Mutational analysis of a nanobody designed against a Pseudomonas antitoxin family protein

The target is an MbcA/ParS/Xre antitoxin family protein from Pseudomonas, possibly a single domain of it.

Target sequence: MYEENLPGYTKCYTAHKQRLIGEGQILDCAELERTARVWALAELLFADTNRAARWLAKPQRQLGGKSPLQQLATLNGARQVEHLLLQGFEGFVF

Starting nanobody (the binder), numbered sequentially along the chain: QVQLVESGGSLVQPGGSLRLSCAASGRTFSIPVMGWFRQAPGKEREFVAAITRVRGSTNYADSAKGRFTLSRDNTKNTVYLQMNSLKPDDTAVYYCAAARARPGGSRGGTPDYWGQGTQVTVSS

The predicted pose of the binder on its target:
Amino acid sequence: MYEENLPGYTKCYTAHKQRLIGEGQILDCAELERTARVWALAELLFADTNRAARWLAKPQRQLGGKSPLQQLATLNGARQVEHLLLQGFEGFVF
Amino acid sequence: QVQLVESGGSLVQPGGSLRLSCAASGRTFSIPVMGWFRQAPGKEREFVAAITRVRGSTNYADSAKGRFTLSRDNTKNTVYLQMNSLKPDDTAVYYCAAARARPGGSRGGTPDYWGQGTQVTVSS
């Protein structure tokens, strides 16, 4: 659903989903898919895999001091992370 | 990291038109917002217009609405400010500005990168 407004999303999502399957650490299909979705959004937003990885691992004030990766274990936490990333694509200069 | 270079500033008569360009180089694909500010002599720098990279959404200051059009060419990492119906009050140094990607969106509203400026003078 993001490809229409976020060019390159499907390629990023597919790559991260395949990587996560290969790592074998996420057994729940829904958790795996939302994790791949969040990685794809972060990589598109930062346009740098290393910057995306750092943000995903770092505690964030907007997430109550938890890292984005910690938040992905629950549906509600993942929705919060996804919301932050989507807002980043709509930033304004003041 | 990111360099912004403006061009197109010149002397024009009232009612005239001018197109400013801002070419970005460096890590430009991580810049979701580019835009323009201006500073007239003795005044504070003020917002003119901004455009988002992914959706192309524009936002204009009231003084620019209806007269200025901001557009972009992602293949050249360049934004263009088409200024029509120019008035003496539009005389200023025009600065290109850009903001980095920020999860949660822009909170402080301060651009991260600035160009060196291009002079626009509207006078008889």
């Amino acid at each position: 659903m993001y490809e229409e407004n976020l060019p390159g999303y499907t390629k990023c999502y597919t790559a991260h989903k395949q990587r996560l399957i290969g790592e074998g650490q996420i057994l729940d299909c829904a958790e795996l898919e939302r994790t791949a979705r969040v990685w794809a959004l972060a990589e598109l937003l930062f346009a740098d895999t290393n910057r995306a990885a750092r943000w995903l691992a770092k505690p964030q004030r907007q997430l109550g001091g938890k890292s984005p990766l910690q938040q992905l274990a629950t549906l509600n936490g993942a929705r919060q992370v996804e919301h932050l990333l989507l807002q980043g694509f709509e930033g304004f200069v003041f | 990291q990111v360099q912004l270079v403006e061009s197109g500033g010149s002397l024009v008569q009232p009612g005239g038109s001018l197109r400013l360009s801002c070419a970005a180089s460096g890590r430009t694909f991580s810049i979701p917002v580019m835009g323009w500010f201006r500073q007239a002599p003795g005044k504070e720098r003020e917002f003119v217009a901004a455009i988002t990279r992914v959706r192309g959404s524009t936002n204009y200051a009231d003084s620019a609405k209806g007269r200025f059009t901001l557009s972009r060419d992602n293949t050249k990492n360049t934004v263009y400010l088409q200024m029509n119906s120019l008035k003496p009050d539009d005389t200023a140094v025009y600065y290109c500005a850009a903001a980095r990607a920020r999860p949660g969106g822009s909170r402080g509203g301060t651009p991260d990168y600035w160009g060196q400026g291009t002079q626009v003078t509207v006078s008889s």

All structures, and all gains, losses and neutral effects described here, are computed rather than measured.

The first variant changes binder Pro32 to Gly in CDR1 and Gly104 to Phe in CDR3, and it scores below the starting design, which remains the incumbent. Originally, Pro32 grazes target Gly88, and Gly104 forms a main-chain hydrogen bond with target Leu84. The variant cannot be placed reliably on the target. Glycine may loosen CDR1, or phenylalanine may crowd the close approach to Leu84, but the two effects cannot be separated.

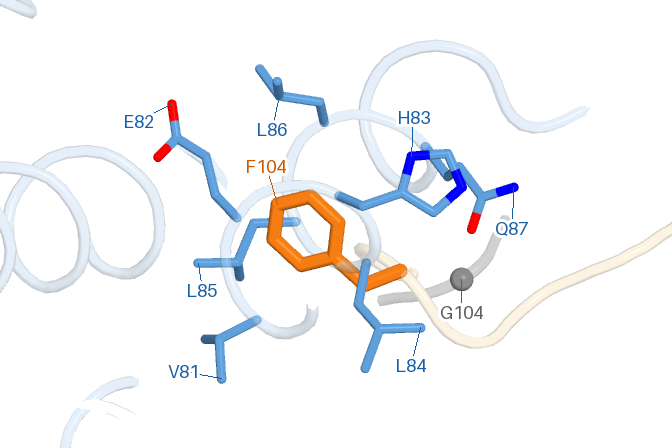
Gly104 to Phe, overlaid on the earlier pose near target Leu84, Leu85 and Gln87, with the old side chain gray, the new one orange and target residues blue. Dashes in these pictures mark polar contacts in a single prediction; a bond that most other predictions lack is treated as absent in the text.

Arg27 to Gln in CDR1, Arg55 to Ile in CDR2 and Gly109 to Tyr in CDR3 together come out behind in the prediction. In the incumbent, Arg27 forms a salt bridge with target Asp48, although it also lies near the like-charged target Arg51. Arg55 pairs with target Glu90, and Gly109 skims target Phe92, Val93 and Phe94. The variant's binding mode is uncertain; removing both charge pairs and adding a bulky ring could each contribute.

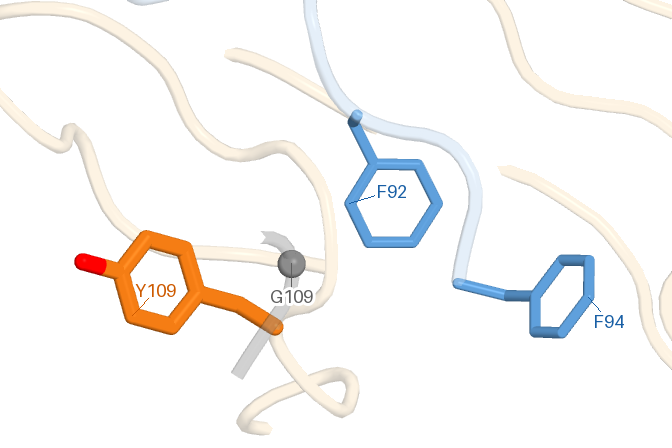
Gly109 to Tyr, with target Phe92 and Phe94.

With Pro32 to Asn in CDR1, plus Ser106 to Ala and Arg107 to Gln in CDR3, the modelled interface improves greatly, and this variant becomes the incumbent. Asn32 hydrogen-bonds to the backbone of target Gly88, which proline only brushed. Ala106 gives up the serine's contact with target Phe92, while binder Phe37 and Ala50 now meet that ring. Neither residue at 107 engages the target consistently. Binder Phe29 moves from target Ala47 toward Arg51. The new hydrogen bond is a plausible source of the gain, although three mutations arrive together.

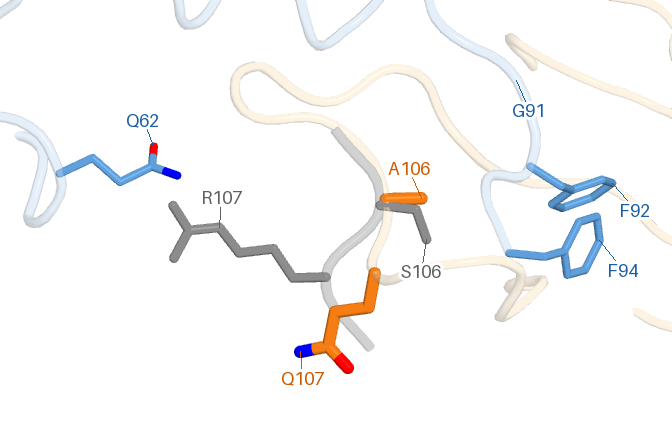
Ser106 to Ala and Arg107 to Gln, with target Gln62, Gly91, Phe92 and Phe94.

Combining Phe29 to Asp and Asn32 to Gly in CDR1 with Gly104 to Phe in CDR3 is strongly disfavored by the calculation. The variant removes the ring lying against target Asp48 and Arg51 and the amide bonded to target Gly88, and it adds bulk beside target Leu84. No dependable pose results, so the loss cannot be traced to one site.

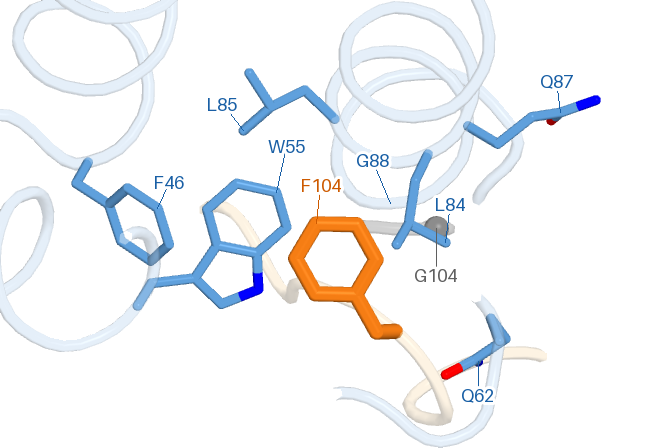
Gly104 to Phe, with target Trp55, Gln62, Leu84 and Gln87.

The modelled interface deteriorates with Val54 to Arg in CDR2 and Ala99 to Gly in CDR3. Val54 sits against target Leu6 and Phe89; arginine keeps Phe89 but exchanges Leu6 for Leu44. Without its methyl group, position 99 retains only marginal contact with target Phe92. Binder Arg53 also loses its hydrogen bonds to the backbone of target Leu44 and Leu45. Compact nonpolar residues seem better suited to these hydrophobic surroundings.

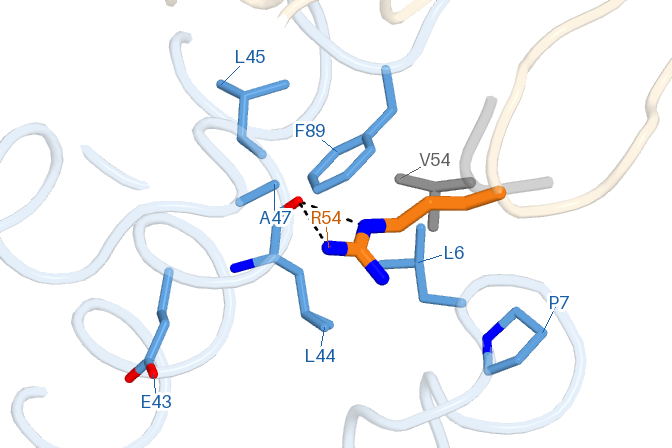
Val54 to Arg, with target Leu6, Leu44 and Phe89.

Pro103 to Ile, a single CDR3 mutation, scores far below the incumbent. The proline nestles among target Leu45, Phe46, Trp55, Leu84 and Leu85, whereas the isoleucine variant has no well-defined placement. Hydrophobicity alone is evidently insufficient. Proline's compact ring probably both fits this pocket and restrains the loop.

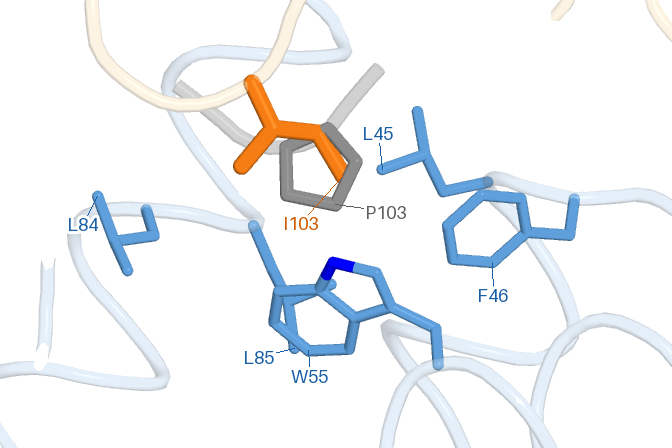
Pro103 to Ile, with target Leu45, Phe46, Trp55, Leu84 and Leu85.

Arg102 to Glu, also in CDR3, leaves the prediction essentially level, and the incumbent is kept. Arginine lightly touches target Leu45 and Gly88, and glutamate only Gly88. Tolerance of a charge reversal suggests that this side chain contributes little to the interface.

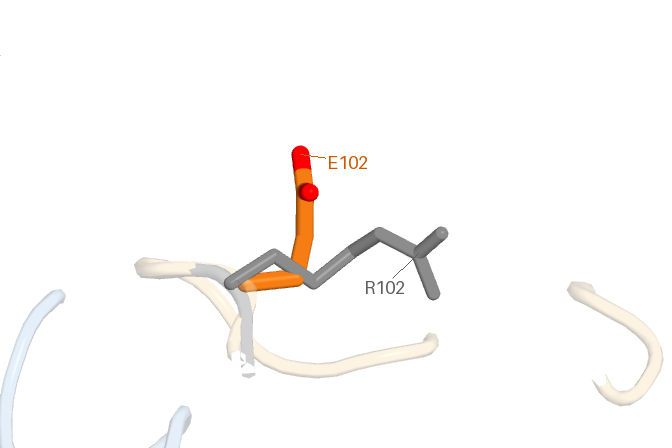
Arg102 to Glu, with no target residue near enough to be drawn.

Changing Asn32 to Tyr in CDR1 puts the design behind in the prediction. The hydrogen bond to target Gly88 disappears, and tyrosine finds no lasting partner. Binder Phe37 loses target Phe92 and binder Arg55 loses target Leu6, while a new main-chain bond between binder Ala106 and target Gly91 fails to compensate. A short side chain that reaches the target backbone appears more useful here than a large ring.

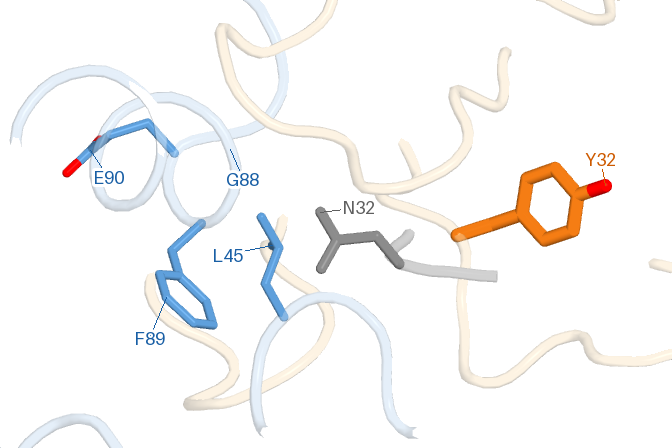
Asn32 to Tyr, with target Leu45, Gly88, Phe89 and Glu90.

The calculation strongly disfavors Asn32 to Ile and Val33 to Ser in CDR1 combined with Arg55 to Gln in CDR2. These mutations remove the amide bonded to target Gly88, the nonpolar side chain resting on target Gly91 and Phe92, and the charge paired with target Glu90. Any of these losses might explain why the variant cannot be positioned with confidence.

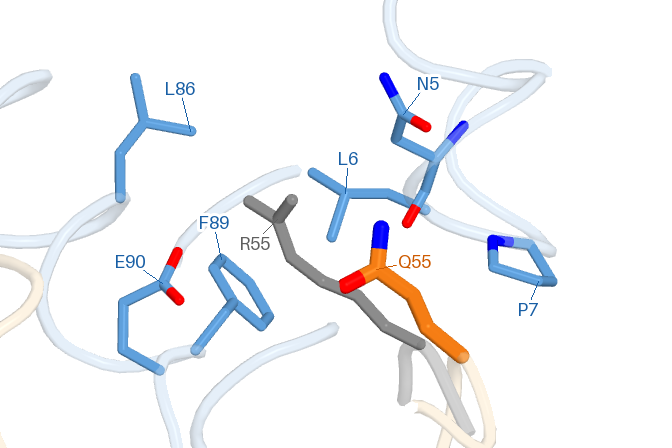
Arg55 to Gln, overlaid on the earlier pose near target Leu6, Phe89 and Glu90.

A variant carrying Ala101 to Asn, Pro103 to Arg and Gly104 to Glu, all in CDR3, scores below the incumbent. Where alanine lay against target Leu45, Asn101 bonds to that residue's backbone and contacts target Phe89. However, Arg103 leaves the hydrophobic pocket and merely grazes target Gly88, while Glu104 trades the Leu84 bond for a glancing contact with target Gln62. The binder shifts, and its Asn32 loses the bond to Gly88. Long charged residues seem poorly matched to this nonpolar site.

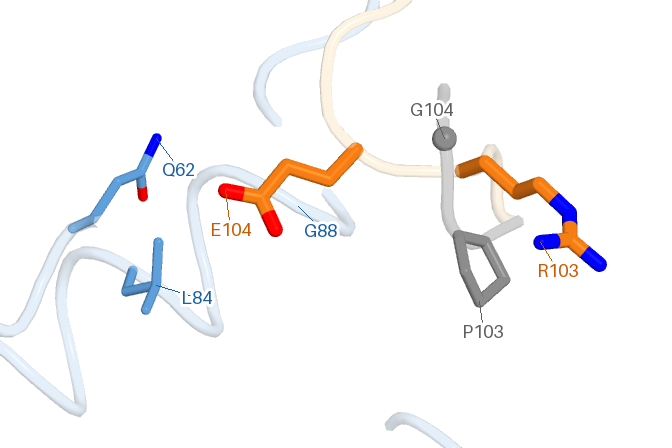
Pro103 to Arg and Gly104 to Glu, with target Gln62, Leu84 and Gly88 and the old binder overlaid on the new pose.

Phe29 to Leu in CDR1, with Ala106 to Ser in CDR3, comes out ahead in the prediction and is carried forward as the incumbent. Phenylalanine lay against target Asp48 and Arg51, whereas leucine only skims target Phe46 and Ala47. The restored serine makes faint contact with target Val93. These sparse contacts do not explain the gain.

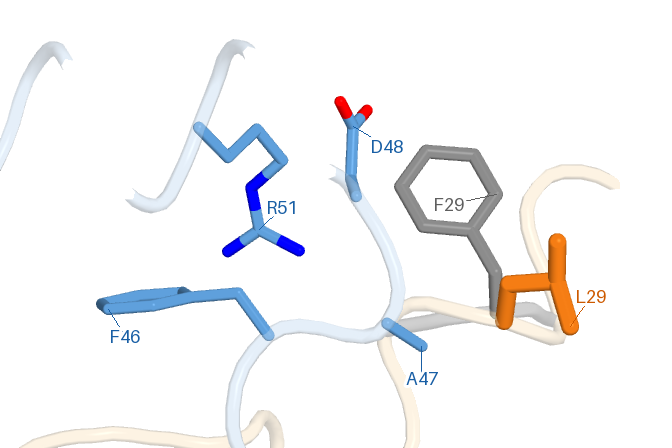
Phe29 to Leu, with target Phe46, Ala47, Asp48 and Arg51.

With Pro103 to Val in CDR3, the modelled interface deteriorates sharply. Of the pocket residues that surround proline, valine retains only target Phe46. Binder framework residues Phe37 and Phe47 lose target Phe92, while binder Val33, Ala50 and Ala99 pick up target Phe94. Even a nonpolar residue of similar size fails to replace proline, again suggesting that ring shape or loop restraint matters.

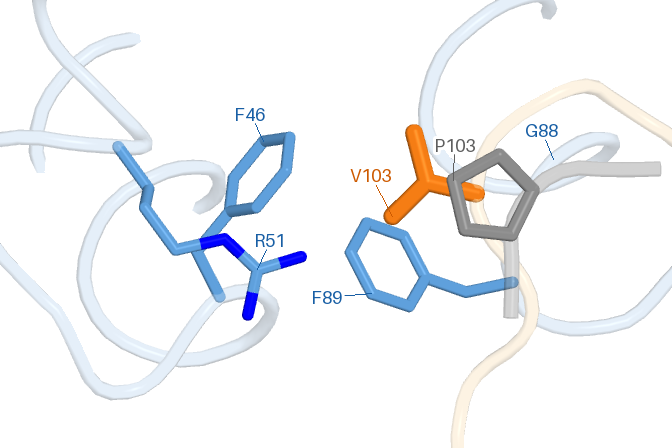
Pro103 to Val, with target Phe46, Arg51, Gly88 and Phe89 and the old binder overlaid on the new pose.

Asn32 to Asp in CDR1 falls far behind in the prediction. The incumbent's asparagine bonds to the backbone of target Gly88 and Glu90, but the aspartate variant yields no trustworthy pose. Aspartate has nearly the same shape, yet it cannot donate a hydrogen bond to a backbone carbonyl, and it brings negative charge near Glu90. Either difference could account for the result.

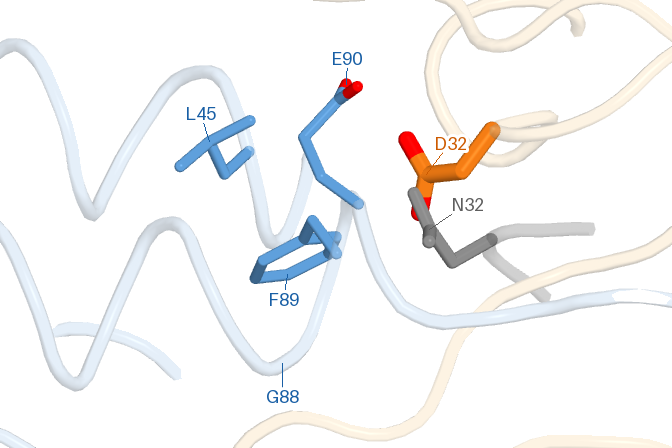
Asn32 to Asp, with target Leu45, Gly88, Phe89 and Glu90.

Arg102 to Gly, Pro103 to Phe and Gln107 to Arg, all in CDR3, jointly score far below the incumbent. Arg102 and Gln107 have only slight contacts, the latter with target Val93, whereas Pro103 fills the hydrophobic pocket. The variant's placement is unresolved. Losing proline is the likeliest cause, given the single mutations at that position, though glycine may also slacken the loop.

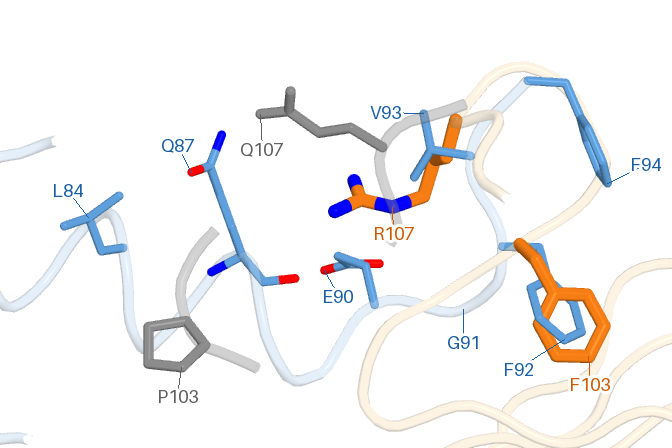
Pro103 to Phe and Gln107 to Arg, overlaid on the earlier pose near target Leu84, Gln87, Phe92 and Val93.

Replacing Ala101 with Met in CDR3 is heavily disfavored by the calculation. Methionine extends the alanine's contact with target Leu45 to Phe46 and Phe89, but the binder moves. Its Val33 loses target Gly91 and gains Phe94, and its Asn32 exchanges the backbone of target Glu90 for that of Phe89. The longer side chain appears to gain local contacts at the expense of the overall fit.

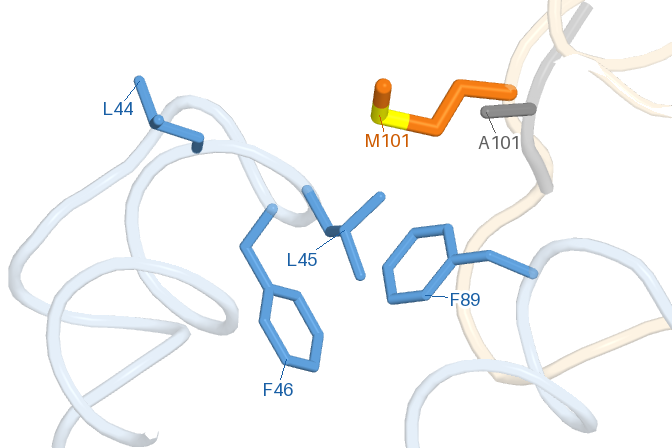
Ala101 to Met, with target Leu44, Leu45, Phe46 and Phe89 and the old binder overlaid on the new pose.

For Asn32 to Gly in CDR1 paired with Gly104 to Phe in CDR3, the modelled interface deteriorates severely. The amide bonded to target Gly88 and Glu90 is gone, a ring is added where the main chain meets target Leu84, and no reliable complex emerges. Phe104 always accompanies Gly32 in these variants, so its own cost remains unknown.

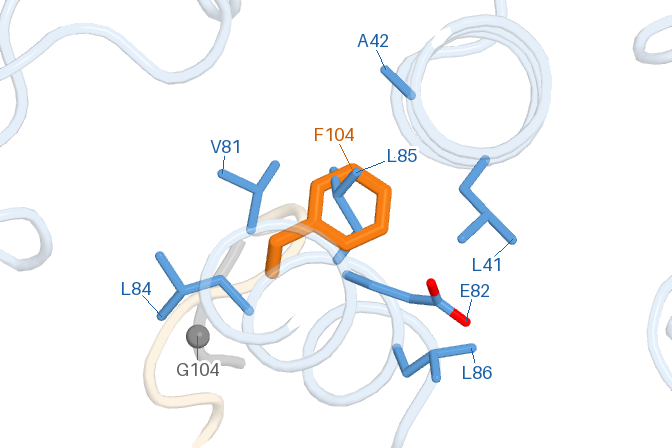
Gly104 to Phe, overlaid on the earlier pose near target Val81, Leu84 and Leu85.

Gly108 to Ala in CDR3 is favored by the calculation and gives a new incumbent. Alanine keeps the main-chain hydrogen bond to target Val93 and adds contact with target Phe92 and Phe94. Binder Ser106 takes over from Gly109 in bonding to the Val93 backbone, and binder Ala101 gains target Phe46, although Asn32 loses its bond to target Glu90. The methyl group probably fills a small space beside the aromatic rings and may also steady the loop.

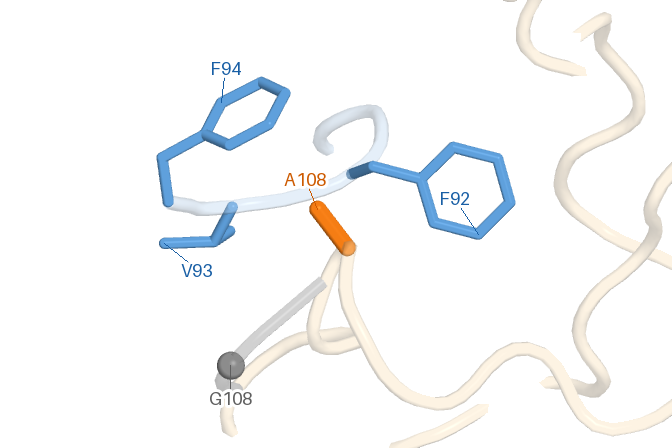
Gly108 to Ala, with target Phe92, Val93 and Phe94 and the old binder overlaid on the new pose.

Ala101 to Trp in CDR3 scores far below the incumbent. Alanine fits against target Leu45 and Phe46, while the tryptophan variant has no credible pose. As with methionine, there seems to be too little room for a large side chain.

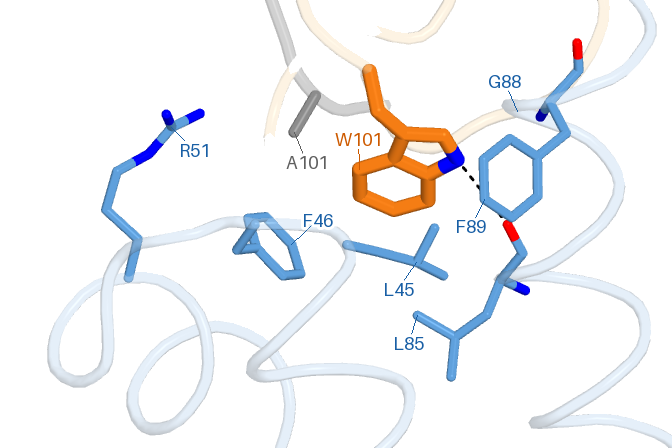
Ala101 to Trp, with target Leu45, Phe46, Leu85 and Phe89.

Arg55 to Leu in CDR2, with Pro103 to Phe and Ala108 to Gly in CDR3, comes out far behind in the prediction. Leu55 contacts target Leu86 and Glu90 and bonds to the latter through backbone, but the salt bridge is lost. Phe103 keeps target Phe46, Trp55 and Leu85, while trading Leu45 and Leu84 for Gly88 and Phe89. Gly108 retains the Val93 bond without the aromatic contacts. The binder shifts, and its Val33 and Phe37 move from target Phe92 to Phe94. All three mutations may contribute.

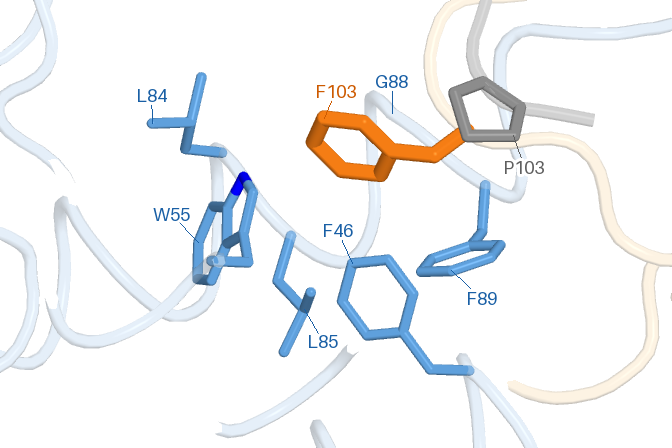
Pro103 to Phe, with target Phe46, Trp55, Leu85 and Phe89 and the old binder overlaid on the new pose.

The best design overall carries Phe29 to Leu, Pro32 to Asn, Arg107 to Gln and Gly108 to Ala. It scores far above the starting design, with moderate confidence in its predicted interface. In this model, Asn32 bonds to the backbone of target Leu45, so its exact partner is uncertain.

Final nanobody sequence: QVQLVESGGSLVQPGGSLRLSCAASGRTLSINVMGWFRQAPGKEREFVAAITRVRGSTNYADSAKGRFTLSRDNTKNTVYLQMNSLKPDDTAVYYCAAARARPGGSQAGTPDYWGQGTQVTVSS

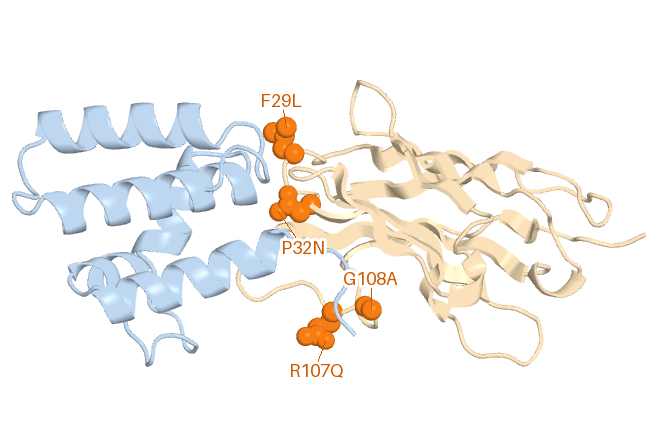
The final complex, with the target pale blue, the binder pale orange and side chains that differ from the start as orange spheres.

The predictions favor a binder that engages two hydrophobic regions of this target. The largely helical pocket of Leu45, Phe46, Trp55, Leu84 and Leu85 prefers proline at binder position 103, flanked by a small Ala101 and by Gly104, whose main chain bonds to Leu84. The terminal loop, especially target Phe92, is held by binder Val33, Phe37, Phe47, Ala50, Ala99, Ala108 and Pro111, with Ser106 and Ala108 bonding to the Val93 backbone. A small nonpolar side chain is preferred to glycine at 108.

Position 32 does best with a short, neutral hydrogen-bond donor. In CDR2, the favored design keeps Arg53 bonded to the backbone of target Leu44 and Leu45, Val54 against target Leu6 and Phe89, and Arg55 paired with target Glu90, although none of these is tested alone. Position 102 tolerates either charge. The calculations argue against replacing Pro103, placing bulk at 101, or putting aspartate or tyrosine at 32, and against added contacts that move the binder off target Phe92.